# Reading an Interface: Mutations Against a DUF1820 Domain Protein

A histidine makes a good place to start: it can stack, pack or hydrogen-bond, so a binder can meet it in several ways. This one belongs to our target, the DUF1820 domain-containing protein from a Gammaproteobacteria bacterium.

Target sequence: MADDKKHVYRIYFHNQGQIYEVYAHSIYQSDLYGFVEIEDYVFGEKSQMVIDPSEDKLRTEFAGVQRSFIPIHAIVRVDEVEKEGTAKITDSAGATVTPFPLPMPDKKG

Starting binder, 77 residues: MSEELRDALRSFAGDLEQFRLQLDVFREFLRQPDPGDEKTERRERIHESNFRNLLENLQAQYAEIRELVAEERRRQQ

A model of the two together, with the target as the first chain:
């Protein structure tokens, strides 16, 4: 079962002109061609001493989200990490999206 | 041209390429037989939501570019 091997993934993706850094227990290529699915978002415990505005915004934005479908071309990098860090939003600063071309499905035609 | 405007134009071009790639993905989806079932309808809604998100971003980027161009022209007066 997936719960007894709790992997944590650090996922960077382009969204709305920014780079989102999020943590989740699951990311996989969707049965829906061209997308990845992210499930079980992880946010650090709220600390009364430190509240990161970027992480708080993301915590609110993804509250109640069971699953996200992200275009695979928007994915920048996926890392498997030992534990979650602080989710962040960073401006792209003129960076271009350089999507990795998807393998084309075989033509039937 | 300011560096900020140059970066915005480059970012816009990259996001346009992302949009073009998603059109290819959607075209392939449309090539599949449509059994008219709920699963296929849900997948169409996912595509639609994704396109809406991409278009919203492109519109915001263009608005920013227009503002930067106007600022550039004011500096040259």
């Amino acid at each position: 079962m997936a719960d007894d091997k709790k992997h944590v993934y650090r996922i960077y993706f382009h969204n709305q002109g920014q780079i989102y850094e999020v943590y989740a227990h699951s990311i996989y290529q969707s049965d829906l061609y061209g997308f990845v699915e992210i499930e079980d978002y992880v946010f650090g415990e709220k600390s009364q001493m430190v509240i990161d505005p970027s992480e708080d915004k993301l915590r609110t934005e993804f509250a109640g989200v069971q699953r996200s479908f992200i275009p695979i071309h928007a994915i920048v990098r996926v890392d498997e990490v030992e534990k979650e860090g602080t989710a962040k939003i960073t401006d792209s600063a003129g960076a271009t999206v350089t999507p990795f071309p998807l393998p084309m499905p075989d033509k039937k035609g | 041209m300011s560096e900020e405007l140059r970066d915005a134009l480059r970012s816009f071009a990259g996001d346009l390429e992302q949009f073009r790639l998603q059109l290819d993905v959607f075209r392939e989806f449309l090539r599949q037989p449509d059994p008219g079932d709920e699963k296929t309808e849900r997948r169409e809604r996912i595509h639609e939501s994704n396109f809406r998100n991409l278009l919203e971003n492109l519109q915001a980027q263009y608005a920013e570019i227009r503002e930067l161009v106007a600022e550039e022209r004011r500096r040259q007066q």

The histidine is the target's His73. Around it lie greasy residues (Leu32, Phe35, Phe69, Pro71) and a polar loop (Gln16, Gly17). The binder meets them with two helices, here called helix 1 and helix 2. All structures and binding outcomes here come from a structure prediction model; none is measured. Each mutant is compared with the current lead, the best design so far, and replaces it only if predicted to bind better. Try guessing before reading each answer.

## 1. V25L, N50D, E56R, N57H

On helix 1, Val25 packs against the target's Tyr33 and Gly34. On helix 2, Asn50 touches Phe35 and Pro71, Glu56 grazes Gln16, and Asn57 packs on Gln16 and hydrogen-bonds to Gly17's backbone. Please excuse the basic question, but what do these four mutations do to affinity for the target?

Prediction: They reduce it, by a wide margin. The model finds no trustworthy placement, so there are no new contacts to read. Asp50 would put a charge beside greasy Phe35, a possible cost, but the four are not separated. The lead stays.

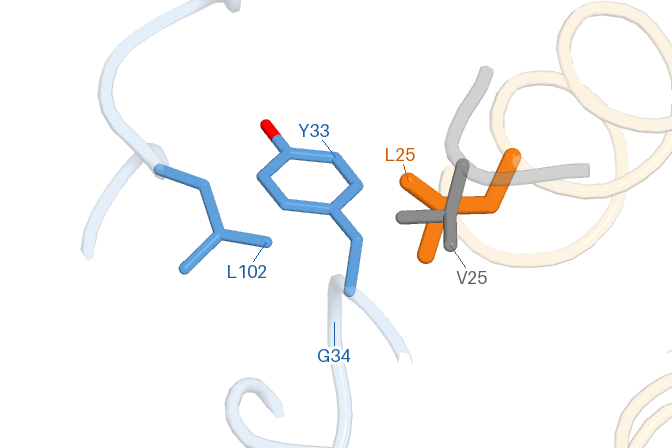
V25L laid onto the earlier design's pose, with the old side chain gray, the new one orange, and target residues Tyr33, Gly34 and Leu102 blue. Each close-up shows one of several predicted models, with close polar atoms joined by dashes; the text goes by what most predictions agree on, which may be fewer bonds.

## 2. Q18L, R43T

Gln18 on helix 1 packs against the target's His73 and Val97; Arg43 on helix 2 lies along Asp31 and Leu32. My supervisor asked me to check this, so I would be grateful for your help: is the double mutant a better binder than the current lead?

Prediction: No, it's a much poorer one. Again the pose is unreliable. Both mutations remove polar groups, which may matter, but nothing shows which one hurts. The lead is unchanged.

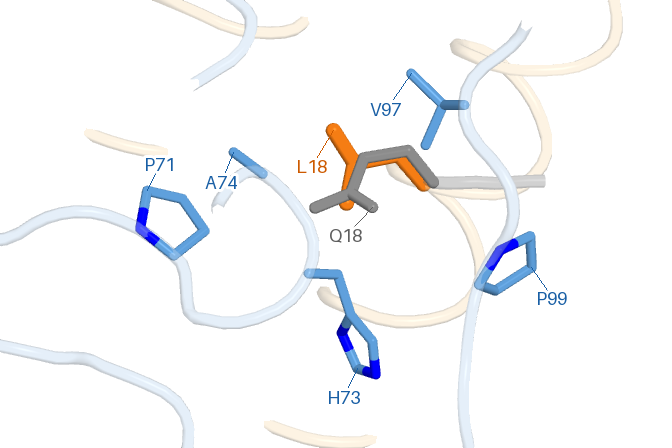
Q18L, with target residues Pro71, His73, Ala74, Val97 and Pro99.

## 3. V25M, R42K

Val25 packs on the target's Tyr33 and Gly34, while Arg42 on helix 2 has no steady target contact. Might this mutant be expected to bind more poorly?

Prediction: Yes, far poorer binding is expected, with no dependable pose. Lysine keeps arginine's positive charge, so the longer methionine is the likelier suspect, though the pair is never split. The lead holds.

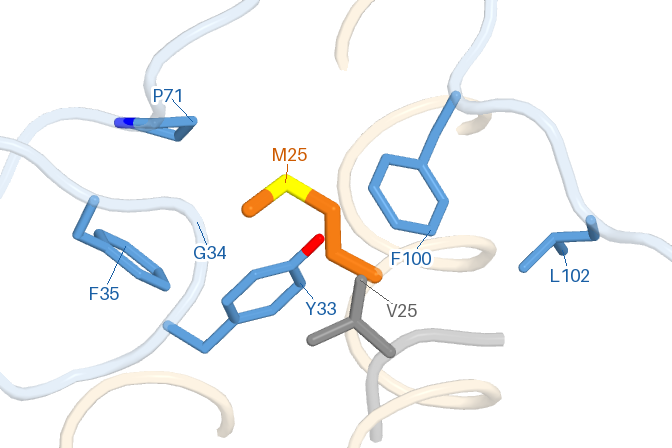
V25M, with target residues Tyr33, Gly34, Phe35, Pro71, Phe100 and Leu102.

## 4. G14I, V25M

Gly14 on helix 1 only just reaches the target's Thr96 and Val97; Val25 sits on Tyr33 and Gly34. What's the verdict on G14I with V25M?

Prediction: Unfavourable, with much weaker binding. The model cannot place this mutant confidently either. Both mutations add bulk on the helix facing the target, which may crowd it. The lead remains.

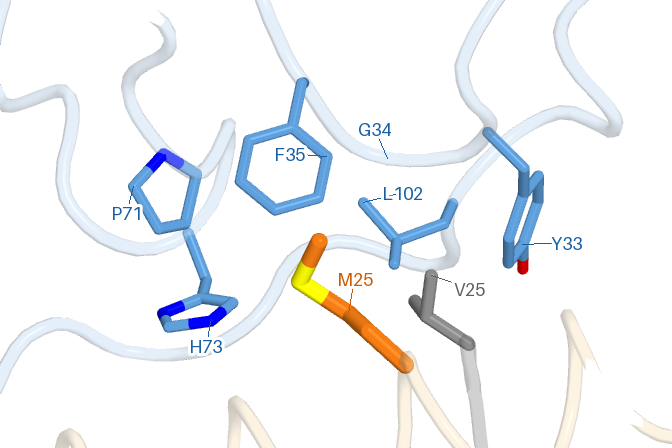
V25M, with target residues Tyr33, Gly34, Phe35, Pro71, His73 and Leu102.

## 5. Q18L, R43T, E44I, N50T

Gln18 packs on the target's His73 and Val97, Arg43 on Asp31 and Leu32, and Asn50 on Phe35 and Pro71. Glu44, on helix 2, has no steady contact. Is this mutant a weaker or stronger partner for the target?

Prediction: Apparently neither. Leu18 now packs on His14 and His73, Thr43 keeps Leu32, and Thr50 keeps both its neighbours; Ile44 still touches nothing steadily. The binder's Asp7 gains Ala93, but Phe29 loses Leu32 and Asn53 loses its backbone hydrogen bond to Gln16. Gains and losses may roughly cancel. Why Q18L and R43T are tolerated here, but not in trial 2, the contacts don't explain. The lead stays.

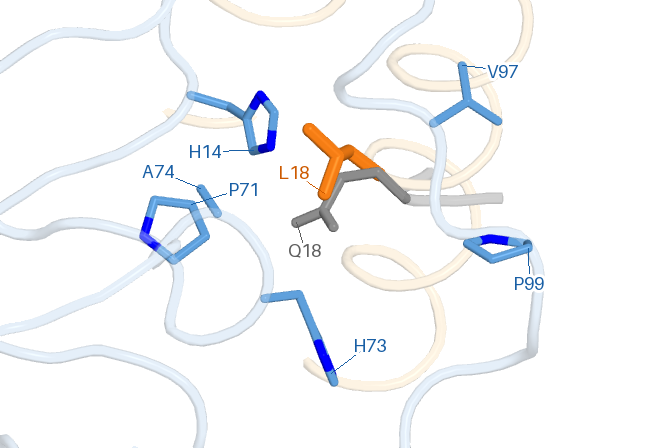
Q18L, with target residues His14, Pro71, His73, Ala74, Val97 and Pro99.

## 6. L21K, H47F

Leu21 on helix 1 packs against the target's His73 and Pro99; His47 on helix 2 packs against Phe35. Is binding preserved, improved, or reduced following this pair?

Prediction: Reduced, severely, and without a reliable pose. Lysine brings a charge to a spot where leucine offered a greasy surface, a plausible cost, but H47F may share the blame. The lead is kept.

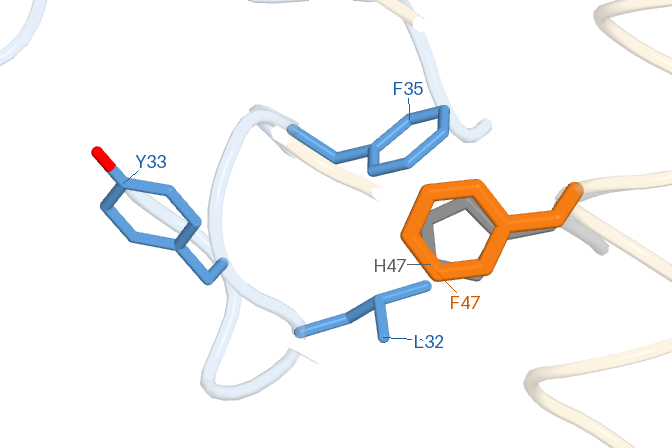
H47F laid onto the earlier design's pose, with target residues Leu32, Tyr33 and Phe35.

## 7. R10H, I46R, H47K, N57M

Arg10 on helix 1 touches the target's Thr96. On helix 2, Ile46 sits among Leu32, Phe35 and Phe69, His47 packs on Phe35, and Asn57 holds Gln16 and Gly17's backbone. What does this quartet do to affinity?

Prediction: It reduces it sharply, and no pose can be trusted. Arginine at 46 would place a charge among three greasy residues, a likely penalty, though not an isolated one. The lead doesn't change.

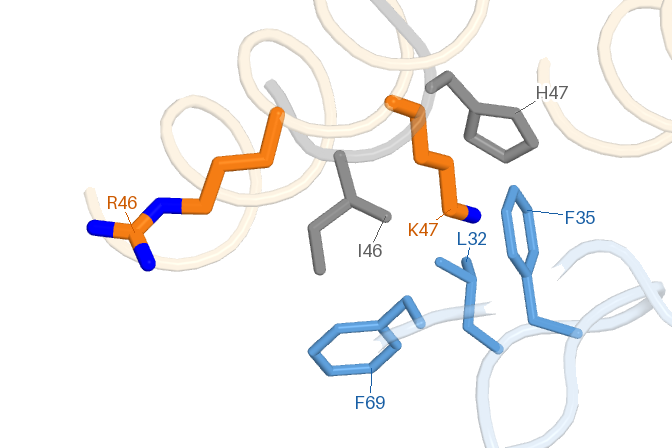
I46R and H47K laid onto the earlier design's pose, with target residues Leu32, Phe35 and Phe69.

## 8. R10L, E28F, N50L, E56T

Arg10 touches the target's Thr96, and Glu28, also on helix 1, packs on Tyr33 and Pro105. Asn50 packs on Phe35 and Pro71; Glu56 grazes Gln16. I've been asked to check: is this mutant the better binder?

Prediction: No, it's far poorer, with no settled pose. Three mutations add greasy side chains, yet extra grease evidently doesn't guarantee a fit. The contacts can't say which one fails. The lead survives.

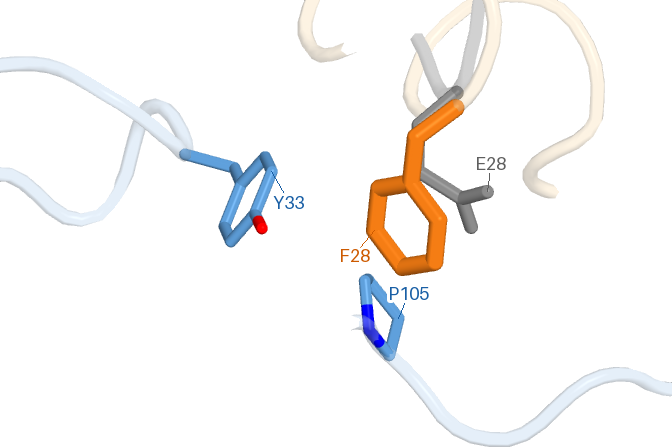
E28F laid onto the earlier design's pose, with target residues Tyr33 and Pro105.

## 9. Q22T, N50T

Gln22 on helix 1 packs on the target's Pro71; Asn50 packs on Phe35 and Pro71. Might this mutant bind more poorly?

Prediction: No; binding should be similar. Thr22 hydrogen-bonds to His73, Thr50 keeps both contacts, and Val25 gains Phe35. Against that, Arg10 loses Thr96, Gln18 loses His73 and Leu21 loses Pro99. Threonine is small but still polar, which may be why it passes at both positions. The lead stays put.

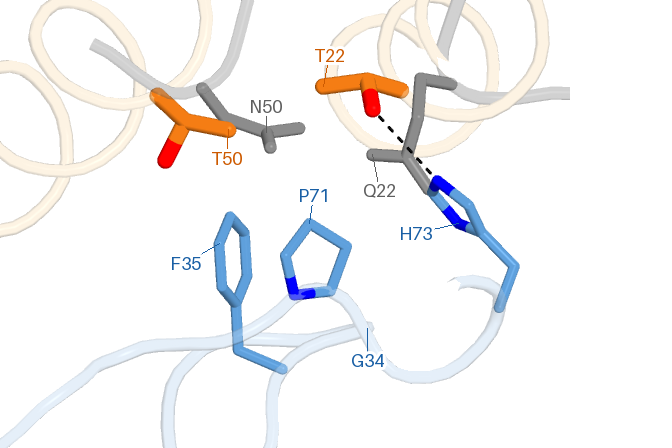
Q22T and N50T, with target residues Gly34, Phe35, Pro71 and His73.

## 10. R10E, N57G

Arg10 packs on the target's Thr96. Asn57 packs on Gln16 and its side chain hydrogen-bonds to Gly17's backbone. What's the verdict on this pair?

Prediction: Favourable: binding improves greatly. Glu10 makes no steady contact and Gly57 barely meets Gln16, but elsewhere Asp15 now hydrogen-bonds to Gly17's backbone and Gln18 to His73; Glu28 loses Pro105. The charge reversal may suit the target's nearby Lys107 and Lys108, though no steady contact proves it. Both mutations carry forward in a new lead.

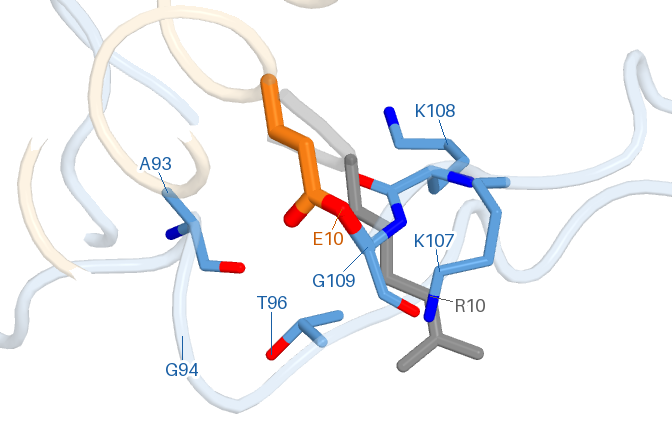
R10E, with target residues Ala93, Gly94, Thr96, Lys107, Lys108 and Gly109.

## 11. H47F, N50T

In the new lead, His47 packs on the target's Leu32 and Phe35, and Asn50 on Phe35 and Pro71. Is this mutant a weaker or stronger partner?

Prediction: Much weaker, it appears, with the pose lost. N50T was tolerated in trials 5 and 9, so suspicion falls on H47F, perhaps because phenylalanine lacks histidine's polarity. The lead stands.

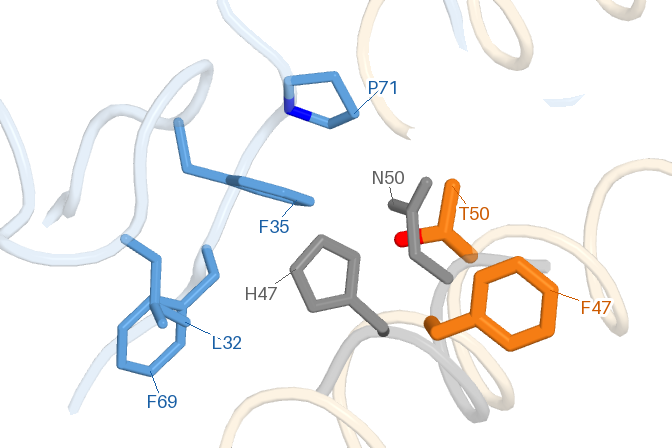
N50T and H47F, with target residues Leu32, Phe35, Phe69 and Pro71.

## 12. D15N, R43N

Asp15 on helix 1 packs on the target's Gln16 and hydrogen-bonds to Gly17's backbone. Arg43 packs on Asp31 and Leu32 and hydrogen-bonds to Asp31's backbone. Is binding preserved, improved, or reduced?

Prediction: Preserved. Asn15 keeps Gln16 and Asn43 keeps Leu32, but both hydrogen bonds go. Perhaps neither bond is decisive on its own. The lead is retained.

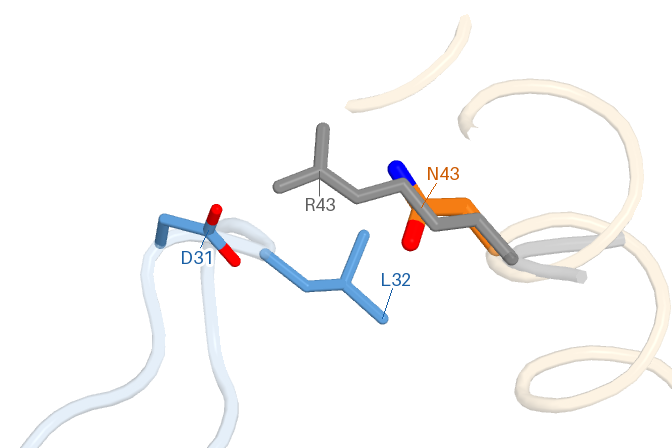
R43N, with target residues Asp31 and Leu32.

## 13. V25M, R42K, R43T, I46V

Val25 packs on the target's Tyr33 and Gly34. Arg42 lies close to Arg67, a like charge; Arg43 holds Asp31 and Leu32; Ile46 packs on Leu32, Phe35 and Phe69. What do these mutations do to affinity?

Prediction: They reduce it. The pose shifts: Met25 spreads over Tyr33, Gly34, Phe35, Pro71 and His73, Lys42 reaches Leu32 and Phe69, and Lys39 gains Leu32. Val46 keeps its three contacts, but Thr43 barely meets Leu32, Phe29 loses it, and Gln18 and Gln22 lose hydrogen bonds to His73. Broader packing may not repay those polar losses. The lead stays.

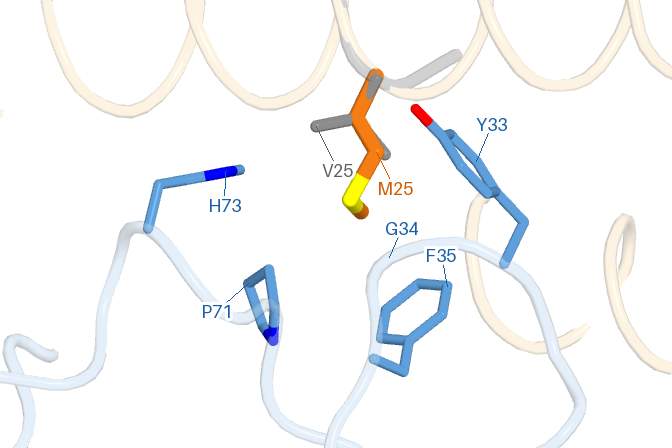
V25M, with the old binder laid onto the new pose and target residues Tyr33, Gly34, Phe35, Pro71 and His73.

## 14. S11P, L21F, R43P, N53Y

Ser11 on helix 1 grazes the target's Gly17, and Leu21 packs on His73. On helix 2, Arg43 holds Asp31 and Leu32, and Asn53 hydrogen-bonds to Asn15 and Gln16. Is this a better binder than the lead?

Prediction: No, a far poorer one, with no confident placement. Proline disrupts helices, and this mutant puts one in each, a likely though unisolated cause. The lead persists.

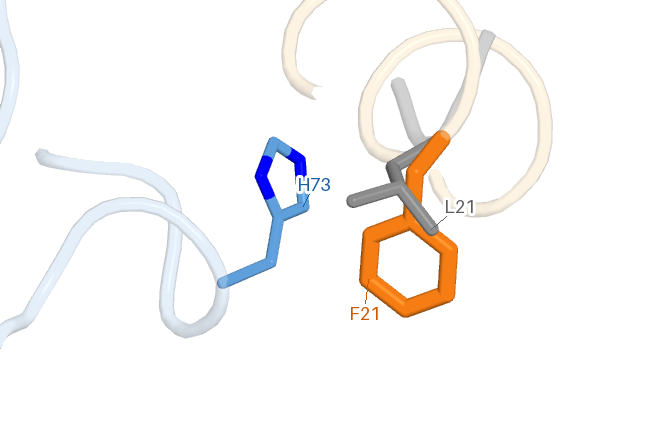
L21F laid onto the earlier design's pose, with target residue His73.

## 15. S11T, R45A, I46V, N50T

Ser11 grazes the target's Gly17, Arg45 on helix 2 has no steady contact, Ile46 packs on Leu32, Phe35 and Phe69, and Asn50 on Phe35 and Pro71. Might this mutant bind more poorly?

Prediction: No; it should bind better. Thr11 now packs properly on Gly17, perhaps thanks to its extra methyl group. Val46 and Thr50 keep every contact, and Ala45 still makes none. The credit can't be divided, so all four mutations join the new lead.

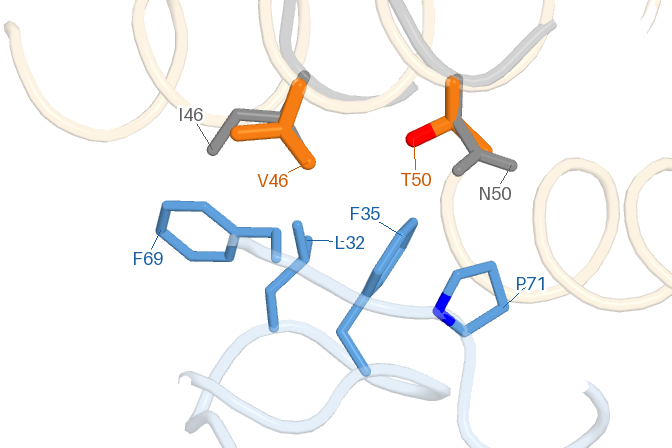
I46V and N50T, with target residues Leu32, Phe35, Phe69 and Pro71.

## 16. Q18E, L21K, R43Q, T50S

Gln18 hydrogen-bonds to the target's His73 and packs on Ala74; Leu21 packs on His73. Arg43 forms a salt bridge with Asp31 and packs on Leu32; Thr50 packs on Phe35 and Pro71. What's the verdict?

Prediction: Unfavourable, with weaker binding. Glu18 keeps the hydrogen bond but loses Ala74, and Lys21 still packs on His73. Gln43 touches Leu32 and Tyr33 and hydrogen-bonds to Tyr33's backbone, while Arg42 takes up the salt bridge with Asp31 and packs on Leu32. Asp7 loses Ala93. Ser50 loses Pro71, perhaps for want of threonine's methyl. The lead remains.

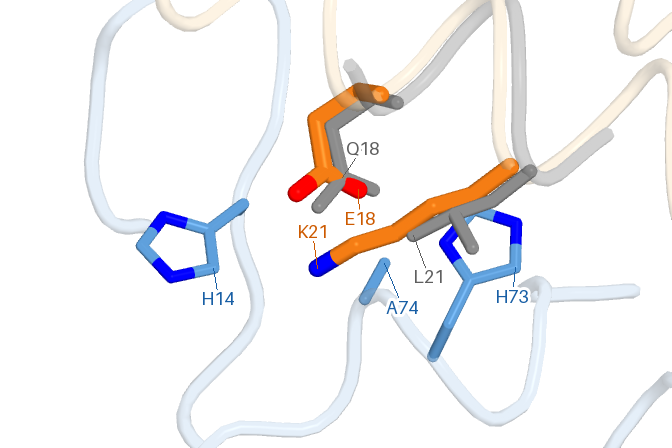
Q18E and L21K, with target residues His14, His73 and Ala74.

## The final design

The best design overall is the mutant from trial 15, carrying R10E, S11T, R45A, I46V, N50T and N57G. It is predicted to bind far better than the start.

Final sequence: MSEELRDALETFAGDLEQFRLQLDVFREFLRQPDPGDEKTERREAVHESTFRNLLEGLQAQYAEIRELVAEERRRQQ

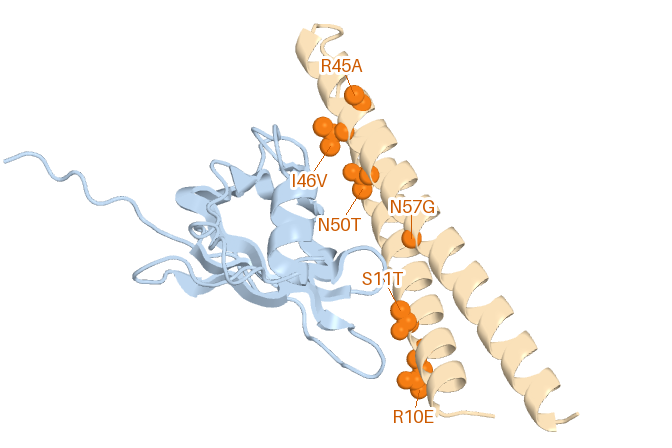
The whole final complex, target pale blue and binder pale orange, with the side chains that differ from the start as orange spheres.

## What this target wants from a binder

The predictions favor a greasy, uncharged side chain at position 46, where isoleucine and valine both sit well among Leu32, Phe35 and Phe69. Next door, keep His47: every mutant that replaces it does far worse, though always in company. At 50, a small polar residue such as threonine suits Phe35 and Pro71.

On helix 1, keep compact Val25 against Tyr33 and Gly34, since no larger replacement tried there comes out ahead. Leu21 also looks best left alone. Polar Gln18 and Gln22 can both hydrogen-bond to His73, though substitutes are sometimes tolerated. Near Gly17, threonine at 11 and a polar residue at 15 fit, and Asn53 supplies hydrogen bonds to Asn15 and Gln16. Positive charge at 39 or 43 can pair with Asp31, but position 43 tolerates some change.

Avoid charge in the greasy patch, proline within the helices, and added bulk where the helix lies close. Because most mutations arrive together, treat these as leanings to test one at a time.